A nanobody against a DUF4429 domain-containing protein

The starting design is a nanobody (VHH) modelled against a DUF4429 domain-containing protein from Ignavibacteriota.

Target sequence: MLYSIPFSFPETYGGLAETDGIARFDGEHLTLEFQVRDSVFGVVKSEVKEITLPVEEIATVHYKRGRFSGRLSIRSHKIVQEIPVQKGGEFILSFKRRHRDEGEEFASILQLRVSEAKLRRLEGE

Starting nanobody: QVQLVESGGGLVQAGGSLRLSCAASGFTNNNYLVAWYRQAPGKEREWVAAILWATGTTKYADSVKGRFTISRDNAKNTVYLQMNSLKPEDTAVYYCYVLASNHYWGQGTQVTVSA

Co-folded model of the target and the binder:
Amino acid sequence: MLYSIPFSFPETYGGLAETDGIARFDGEHLTLEFQVRDSVFGVVKSEVKEITLPVEEIATVHYKRGRFSGRLSIRSHKIVQEIPVQKGGEFILSFKRRHRDEGEEFASILQLRVSEAKLRRLEGE
Amino acid sequence: QVQLVESGGGLVQAGGSLRLSCAASGFTNNNYLVAWYRQAPGKEREWVAAILWATGTTKYADSVKGRFTISRDNAKNTVYLQMNSLKPEDTAVYYCYVLASNHYWGQGTQVTVSA
């Protein structure tokens, strides 16, 4: 039971660079694997970064289906320093138009597991 | 460990000039891009000039073409931004950015252009 979807971080570098990544969810951990690529000269790219968040570290999940993209907003309990842009502890994964349905499914599964983890903390903690 | 330190910011009258410096340490090769970004209060960060370290190839945002020049000094591991004909709308915090095997931001230097 592994869900994966291509993503980027929306407009992080003002057109100088772009991200290229894969989001994965195994029911317990959200994994973001991404690389930053130079869009100006087309020559330089970073190494691939990998960030893993357990569902217990995720506070909210919200999906917005747009005309040209799907956007998955995630707020973590703690700032994730490796993520390029966060506003108030919230970051956004952008999915291309052709992946909007997959994005909705990914978001629904993630939201369910985050909600279940919250319930376990309240009941057993 | 890569570190970026910006300097050269300050207060200057419109029409004046400033030279910003970005001193970089901890790089192991020359395969990287250096850019200057700026962020005015209430606005998003925008790049204004970029240079490929290995070749010296440059590119500029339209808003600064003809006024700003990015350059490098290999001996000092330093990138410069020469800013001429400064305008009040150039007022911002200027950030050095490096894309290499990893990516890095400087802490920024304030430039204020008074009328």
């Amino acid at each position: 039971m592994l869900y994966s979807i291509p993503f980027s971080f929306p407009e992080t570098y003002g057109g100088l660079a772009e991200t290229d990544g894969i989001a994965r969810f195994d029911g317990e951990h959200l994994t973001l694997e991404f690389q930053v690529r130079d869009s100006v000269f087309g020559v330089v790219k970073s190494e691939v970064k990998e960030i893993t968040l357990p569902v217990e570290e995720i506070a909210t999940v919200h999906y917005k289906r747009g005309r040209f993209s799907g956007r998955l907003s995630i707020r973590s309990h703690k700032i994730v320093q490796e993520i390029p842009v966060q506003k108030g502890g919230e970051f956004i994964l952008s999915f291309k138009r052709r992946h909007r349905d997959e994005g909705e499914e990914f978001a629904s599964i993630l939201q369910l597991r985050v909600s279940e983890a919250k319930l376990r903390r309240l009941e057993g903690e | 460990q890569v570190q970026l330190v910006e300097s050269g910011g300050g207060l200057v009258q419109a029409g004046g000039s400033l030279r910003l410096s970005c001193a970089a340490s901890g790089f192991t090769n020359n395969n990287y891009l250096v850019a200057w970004y700026r962020q005015a209060p209430g606005k998003e960060r925008e790049w204004v000039a970029a240079i490929l370290w290995a070749t010296g190839t440059t590119k500029y945002a339209d808003s600064v073409k003809g006024r700003f020049t990015i350059s490098r000094d290999n001996a000092k591991n330093t990138v410069y931004l020469q800013m001429n004909s400064l305008k009040p709308e150039d007022t911002a915090v200027y950030y050095c950015y490096v894309l290499a095997s990893n990516h890095y931001w400087g802490q920024g230097t304030q430039v204020t252009v008074s009328a």

Residues are numbered sequentially along each chain, not by an antibody scheme. The nanobody's Y37, Y97, H103 and W105 gather around target Y13, while its A35, Y37, W47 and Y97 meet target L16. Binder L33, A50, L52, T57 and K59 surround F41 in a second target loop. In CDR3, L99 rests on target V36, D38 and V44, the backbone of A100 and S101 hydrogen-bonds to that of target S46 and E47, and N102 bonds to target K49.

All structures and changes in binding described here come from calculation, not experiment. Each variant carries substitutions in the nanobody and is compared with the current lead, initially the starting design.

1. What does A50→G/K59→N do in CDR2? It brings a large predicted loss. In the lead, both residues touch target F41, and K59 also lies against V40. The variant cannot be placed reliably, so its contacts are unknown. Removing a methyl group and shortening the lysine may leave F41 poorly covered, but the two effects cannot be separated.

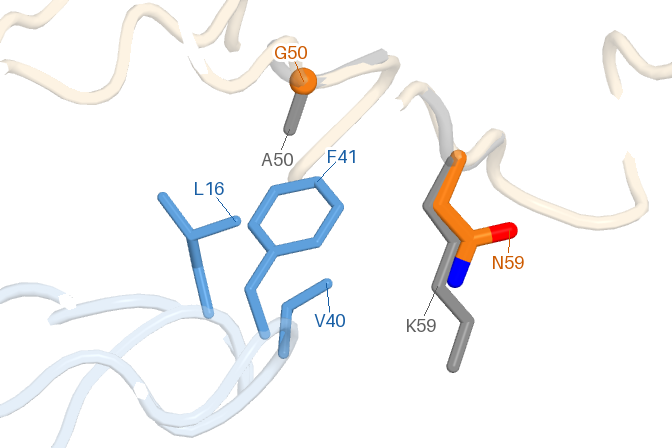
A50→G/K59→N laid onto the earlier design's pose near target L16, V40 and F41, with old side chains gray, new ones orange and target residues blue. In every panel, a dashed line is a polar contact in that particular model; the text follows the consensus of the predictions, so the two can differ.

2. How does Y97→F/L99→F fare in CDR3? Predicted binding is stronger, and this becomes the current lead. Without its hydroxyl, residue 97 keeps target Y13 but leaves L16. F99 retains the leucine's partners and adds target Y13, R37, K45 and S46, although binder A35 loses L16 and W47 loses its bond to the G14 backbone. Either a less polar ring at 97 or broader packing at 99 could account for the gain.

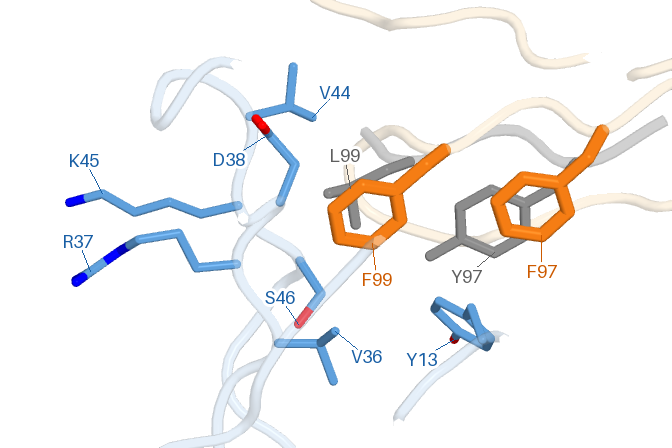
Y97→F/L99→F with target Y13, V36, R37, D38 and V44 to S46.

3. What follows from L52→N in CDR2? It is predicted to diminish binding. The lead's leucine spans target F41 and V43, whereas asparagine reaches only F41. A polar amide is probably a poor partner for these two hydrophobic side chains.

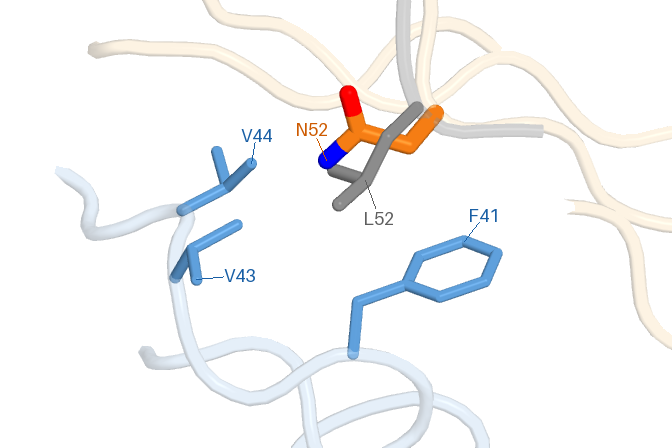
L52→N beside target F41, V43 and V44.

4. What is the effect of T57→S/H103→V? The pair is favored by the calculation and becomes the current lead. S57 touches target F41 as threonine did. V103 gives up the histidine's hydrogen bond to target Y13 but still packs against it, while binder F99 withdraws from Y13, K45 and S46. Nonpolar contact may suffice at 103, though the shorter contact list does not itself explain the gain.

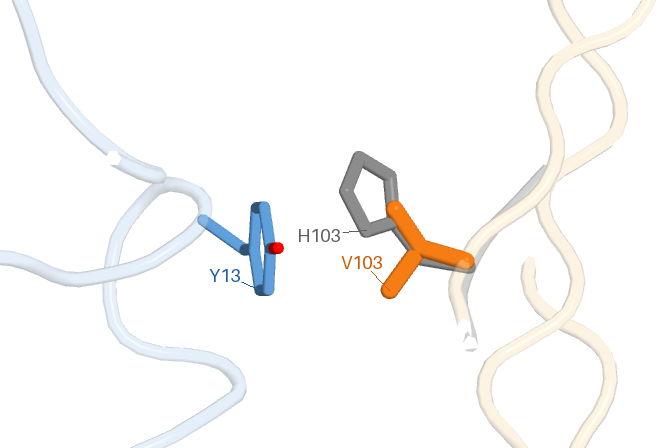
H103→V beside target Y13.

5. How does N31→I/K59→I compare? Predicted binding is much weaker. N31 in CDR1 only grazes target V44, and isoleucine there finds no stable partner. I59 keeps target V40 and F41. Elsewhere, binder L33 loses target L16, while Y32 gains V44 and F99 gains S46. These modest shifts do not account for so large a loss.

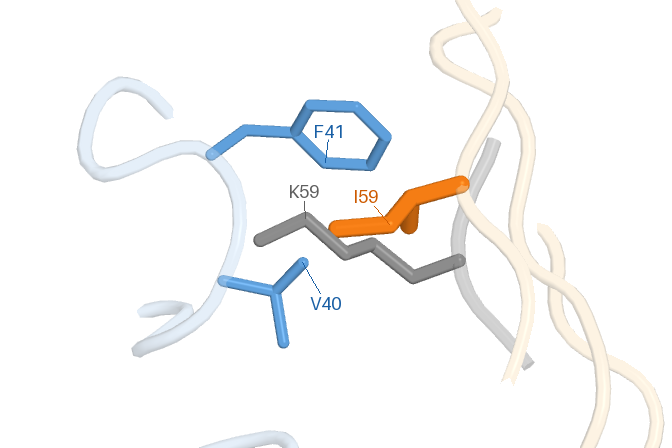
K59→I beside target V40 and F41.

6. What happens with F99→W/N102→P in CDR3? The combination is predicted to be neutral, so the lead stays. Tryptophan extends the contacts at 99 to target Y13, L16, A17 and K45. However, proline loses the asparagine's hydrogen bond to target K49, and binder S101 loses its backbone bond to E47. Extra packing and lost bonds may cancel.

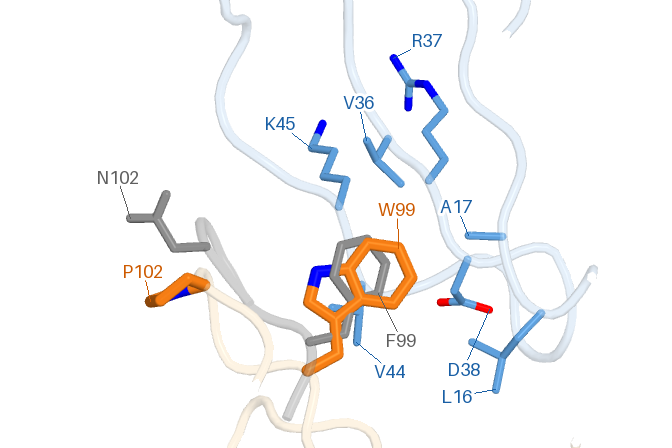
F99→W/N102→P with target L16, A17, V36 to D38, V44 and K45.

7. Where does S57→T/K59→E leave the design? Predicted binding is essentially unchanged, and neither substitution is kept. T57 still meets target F41, and E59 covers V40 and F41 despite the reversed charge. This suggests that 59 contributes through the carbon portion of its side chain and needs no positive charge. Tolerance of threonine here also hints that V103 drove the gain in variant 4.

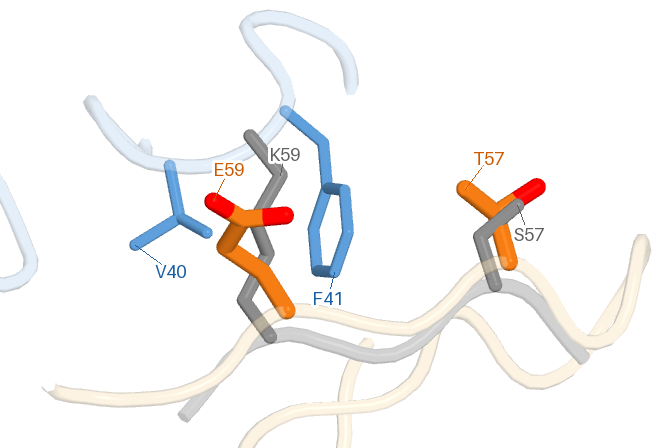
S57→T/K59→E beside target V40 and F41.

8. What does I51→T do in CDR2? The calculation finds no clear difference, and the lead stands. Both isoleucine and threonine merely brush target F41, consistent with a minor role in the interface. Binder F99 picks up target K45 and S46 without evident benefit.

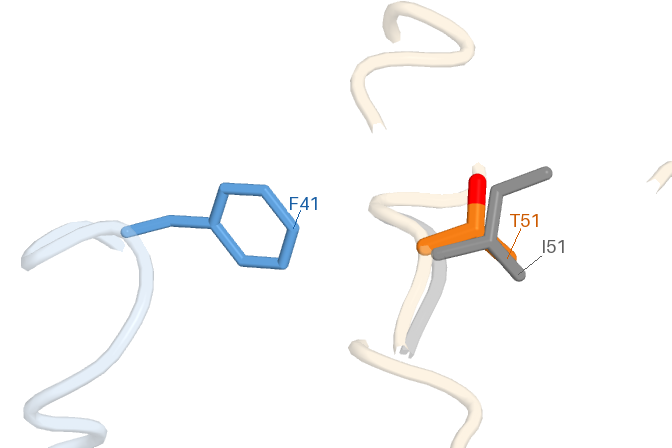
I51→T near target F41.

9. How is A50→W/F99→K received? It is strongly disfavored by the calculation. The lead's A50 sits against target F41, and its F99 lies over V36, R37, D38 and V44. No dependable binding geometry emerges for the variant. Tryptophan may crowd F41, or lysine may bury a charge among the valines, and either could be enough.

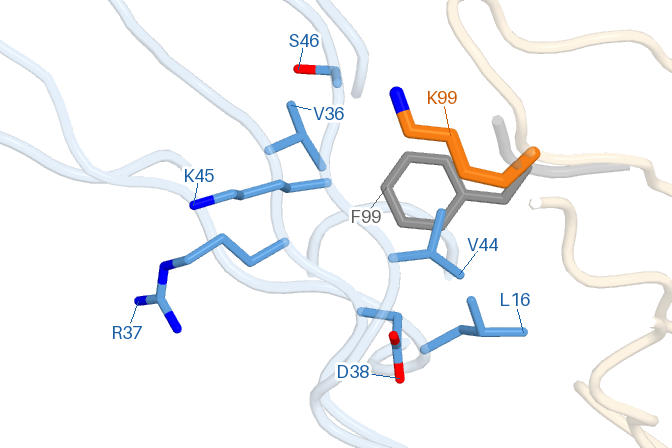
F99→K laid onto the earlier design's pose, with target L16, V36 to D38 and V44 to S46.

10. What comes of F99→R/S101→D? The predicted loss is large, and again the nanobody's placement is uncertain. Arginine might seem a match for target D38, but the site under F99 also includes R37 and the hydrophobic V36 and V44. Aspartate, meanwhile, replaces a serine that lies against target E47, where like charges could repel.

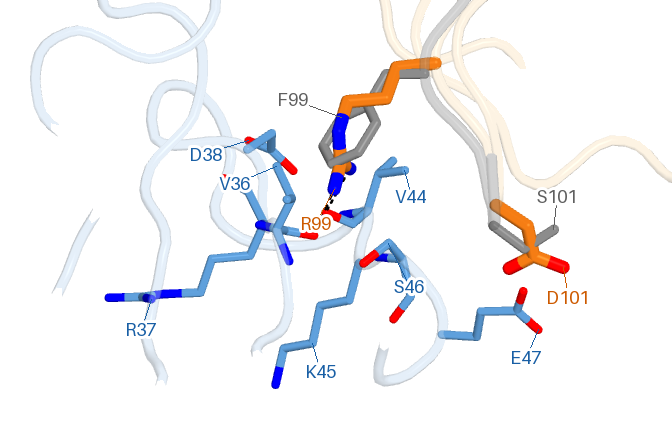
F99→R/S101→D with target V36 to D38 and V44 to E47.

11. And F99→Y/S101→N? This pair is predicted to be deleterious. Tyrosine keeps the phenylalanine's contacts, adds target Y13 and hydrogen-bonds to the backbone of V36, R37 and S46. N101 stays against target E47 and bonds to its backbone, though the link between the two main chains is gone. The new bonds may not repay the cost of taking polar groups out of water.

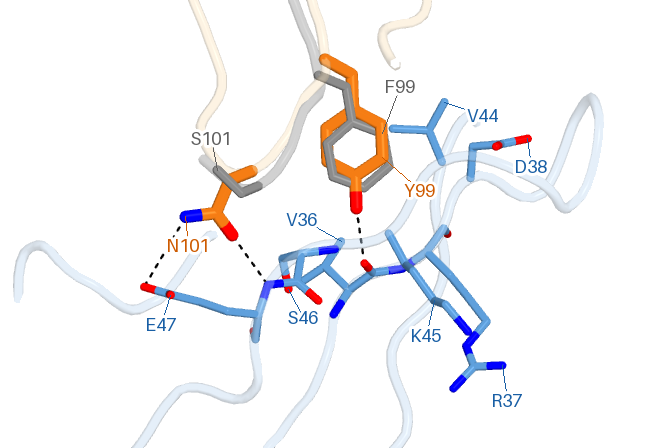
F99→Y/S101→N with target V36 to D38 and V44 to E47.

12. What does L52→A/T58→N do in CDR2? Predicted binding is weaker. Alanine keeps target F41 but falls short of V43, while residue 58 remains marginal to F41. Binder L33, W47 and K59 also lose target L16, V40 and F41, respectively. The missing V43 contact echoes variant 3 and points toward position 52, although N58 may contribute.

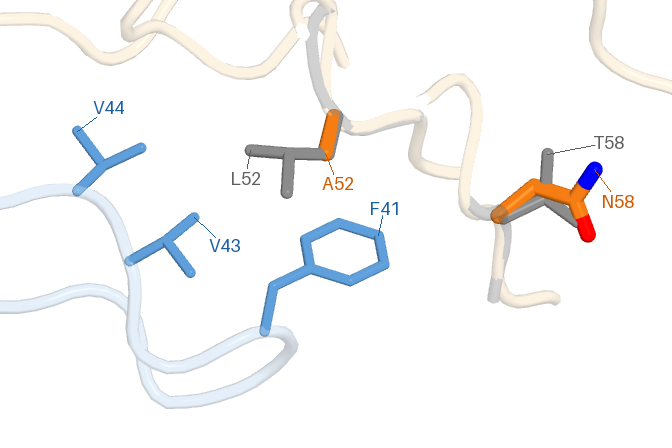
L52→A/T58→N near target F41, V43 and V44.

13. How does T58→S perform? It is predicted to be neutral and is not carried forward. Either residue makes only glancing contact with target F41, so the threonine's methyl group appears to add little.

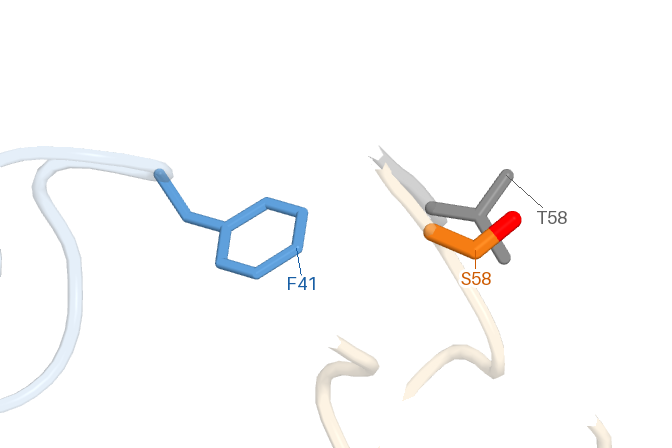
T58→S near target F41.

14. What results from L33→W/T58→D? The calculation gives a large loss and no trustworthy pose. In the lead, L33 of CDR1 fits among target L16, D38 and F41, where tryptophan may be too bulky. Residue 58 is peripheral, but an effect of its new charge cannot be excluded.

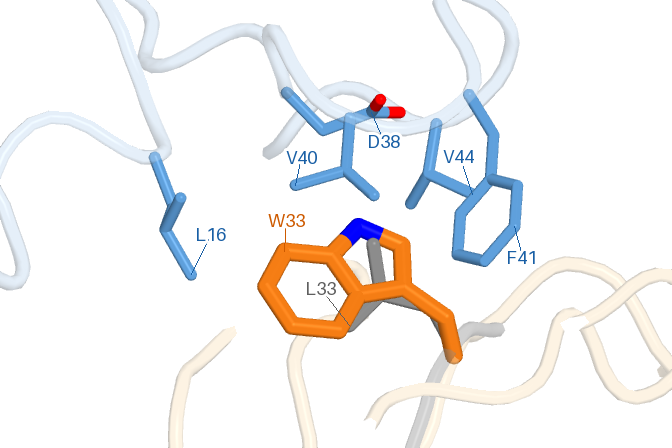
L33→W with target L16, D38, V40, F41 and V44.

15. What is the effect of V103→P in CDR3? Predicted binding stays about level, and valine is retained. Proline also packs against target Y13, which binder F99 now reaches too, while F97 loses L16 and S101 loses its backbone bond to E47. A compact nonpolar side chain seems adequate at 103.

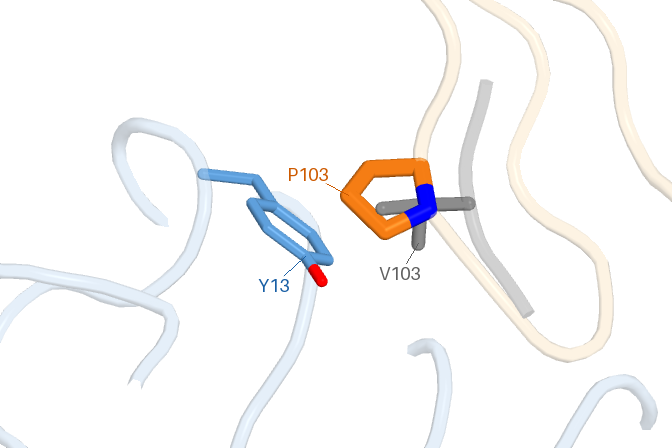
V103→P beside target Y13.

16. How does Y32→W/F97→I fare? It is predicted to diminish binding sharply. Residue 32 only skims target V44 before and after. F97 touches both target Y13 and L16 in the current lead, but isoleucine keeps only L16. Binder L33 and S57 also lose contacts, while A35, F99 and W105 gain some. Losing the aromatic partner for Y13 is a plausible cause, though it is not isolated.

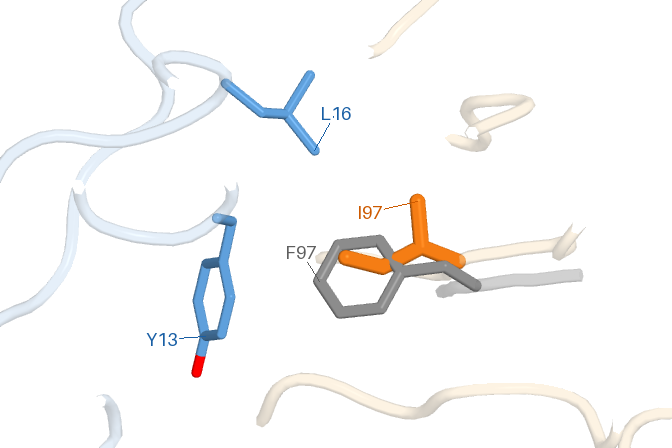
F97→I beside target Y13 and L16.

17. What happens with I51→M/S101→L? There is no appreciable predicted change, so the lead holds. M51 remains at the fringe of target F41. L101 preserves both the packing and the backbone hydrogen bond with target E47. That bond needs no particular side chain, which may explain why leucine can replace serine.

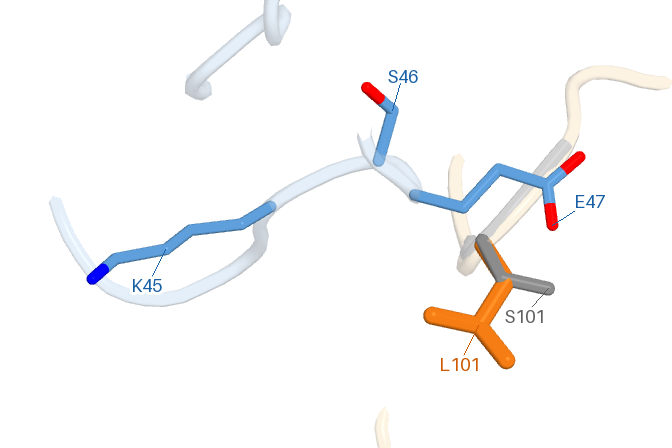
S101→L beside target K45, S46 and E47.

18. What follows from L52→Q/F97→I? The pair is predicted to be highly deleterious, and its position on the target is unresolved. It replaces the leucine that covers target F41 and V43 with an amide, and removes the ring that meets Y13 and L16. The result agrees with variants 3 and 16 without showing which substitution costs more.

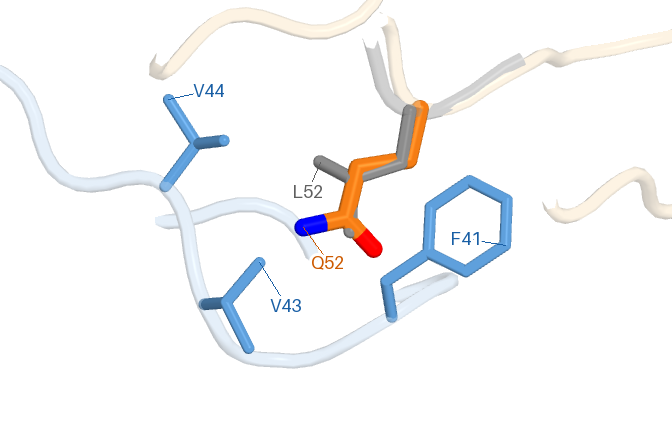
L52→Q with target F41, V43 and V44.

19. What does F99→L do? It gives a predicted gain and becomes the current lead. The restored leucine touches target V36, D38 and V44 but not R37. Binder V103 now reaches V36 and W105 meets Y13, while L33 loses L16. The smaller side chain may let its neighbors settle closer. This also suggests that Y97→F supplied the gain in variant 2, although the background has since changed.

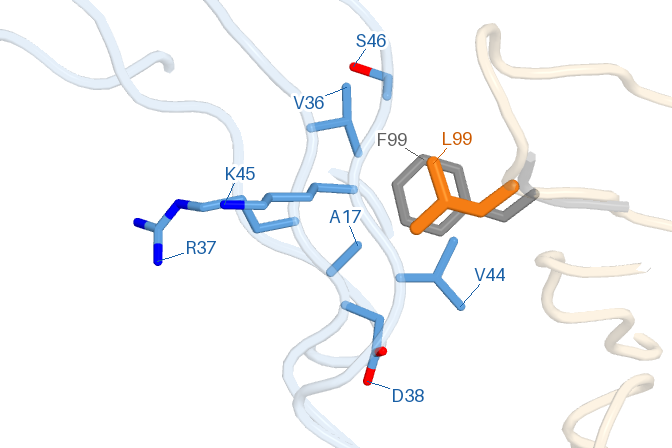
F99→L with target A17, V36 to D38 and V44 to S46.

Variant 19 is the best design overall. It differs from the start by T57→S/Y97→F/H103→V, has a confidently modelled interface and is predicted to bind much more strongly.

Final nanobody: QVQLVESGGGLVQAGGSLRLSCAASGFTNNNYLVAWYRQAPGKEREWVAAILWATGSTKYADSVKGRFTISRDNAKNTVYLQMNSLKPEDTAVYYCFVLASNVYWGQGTQVTVSA

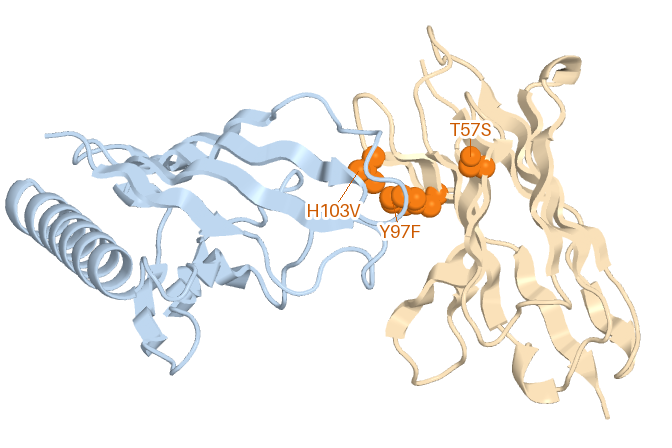
The final complex, with the target pale blue, the nanobody pale orange and side chains that differ from the start, T57→S/Y97→F/H103→V, as orange spheres.

For this target, the predictions favor close-fitting, mostly nonpolar cover over two loops. Around target Y13 and L16, they favor phenylalanine at binder 97 and a compact nonpolar residue at 103, supported by framework Y37, W47 and W105. Around target V40, F41 and V43, the preferred arrangement keeps L33, a small A50, a small hydroxyl-bearing residue at 57 and especially L52, which reaches both F41 and V43. Lysine or glutamate can serve at 59.

Between the loops, leucine is favored at binder 99, against target V36, D38 and V44, even though aromatic residues touch more of the target. The best design also keeps the backbone bond from binder 101 to target E47 and the bond from N102 to K49. Binder 51 and 58 tolerate modest changes.

The predictions argue against a polar or shortened side chain at 52. They also caution against charge or a hydroxyl at 99, isoleucine at 97, tryptophan at 33 or 50, glycine at 50, and asparagine or isoleucine at 59, although each of these was tested only alongside another substitution. Additional contacts or hydrogen bonds alone are no guarantee of stronger predicted binding.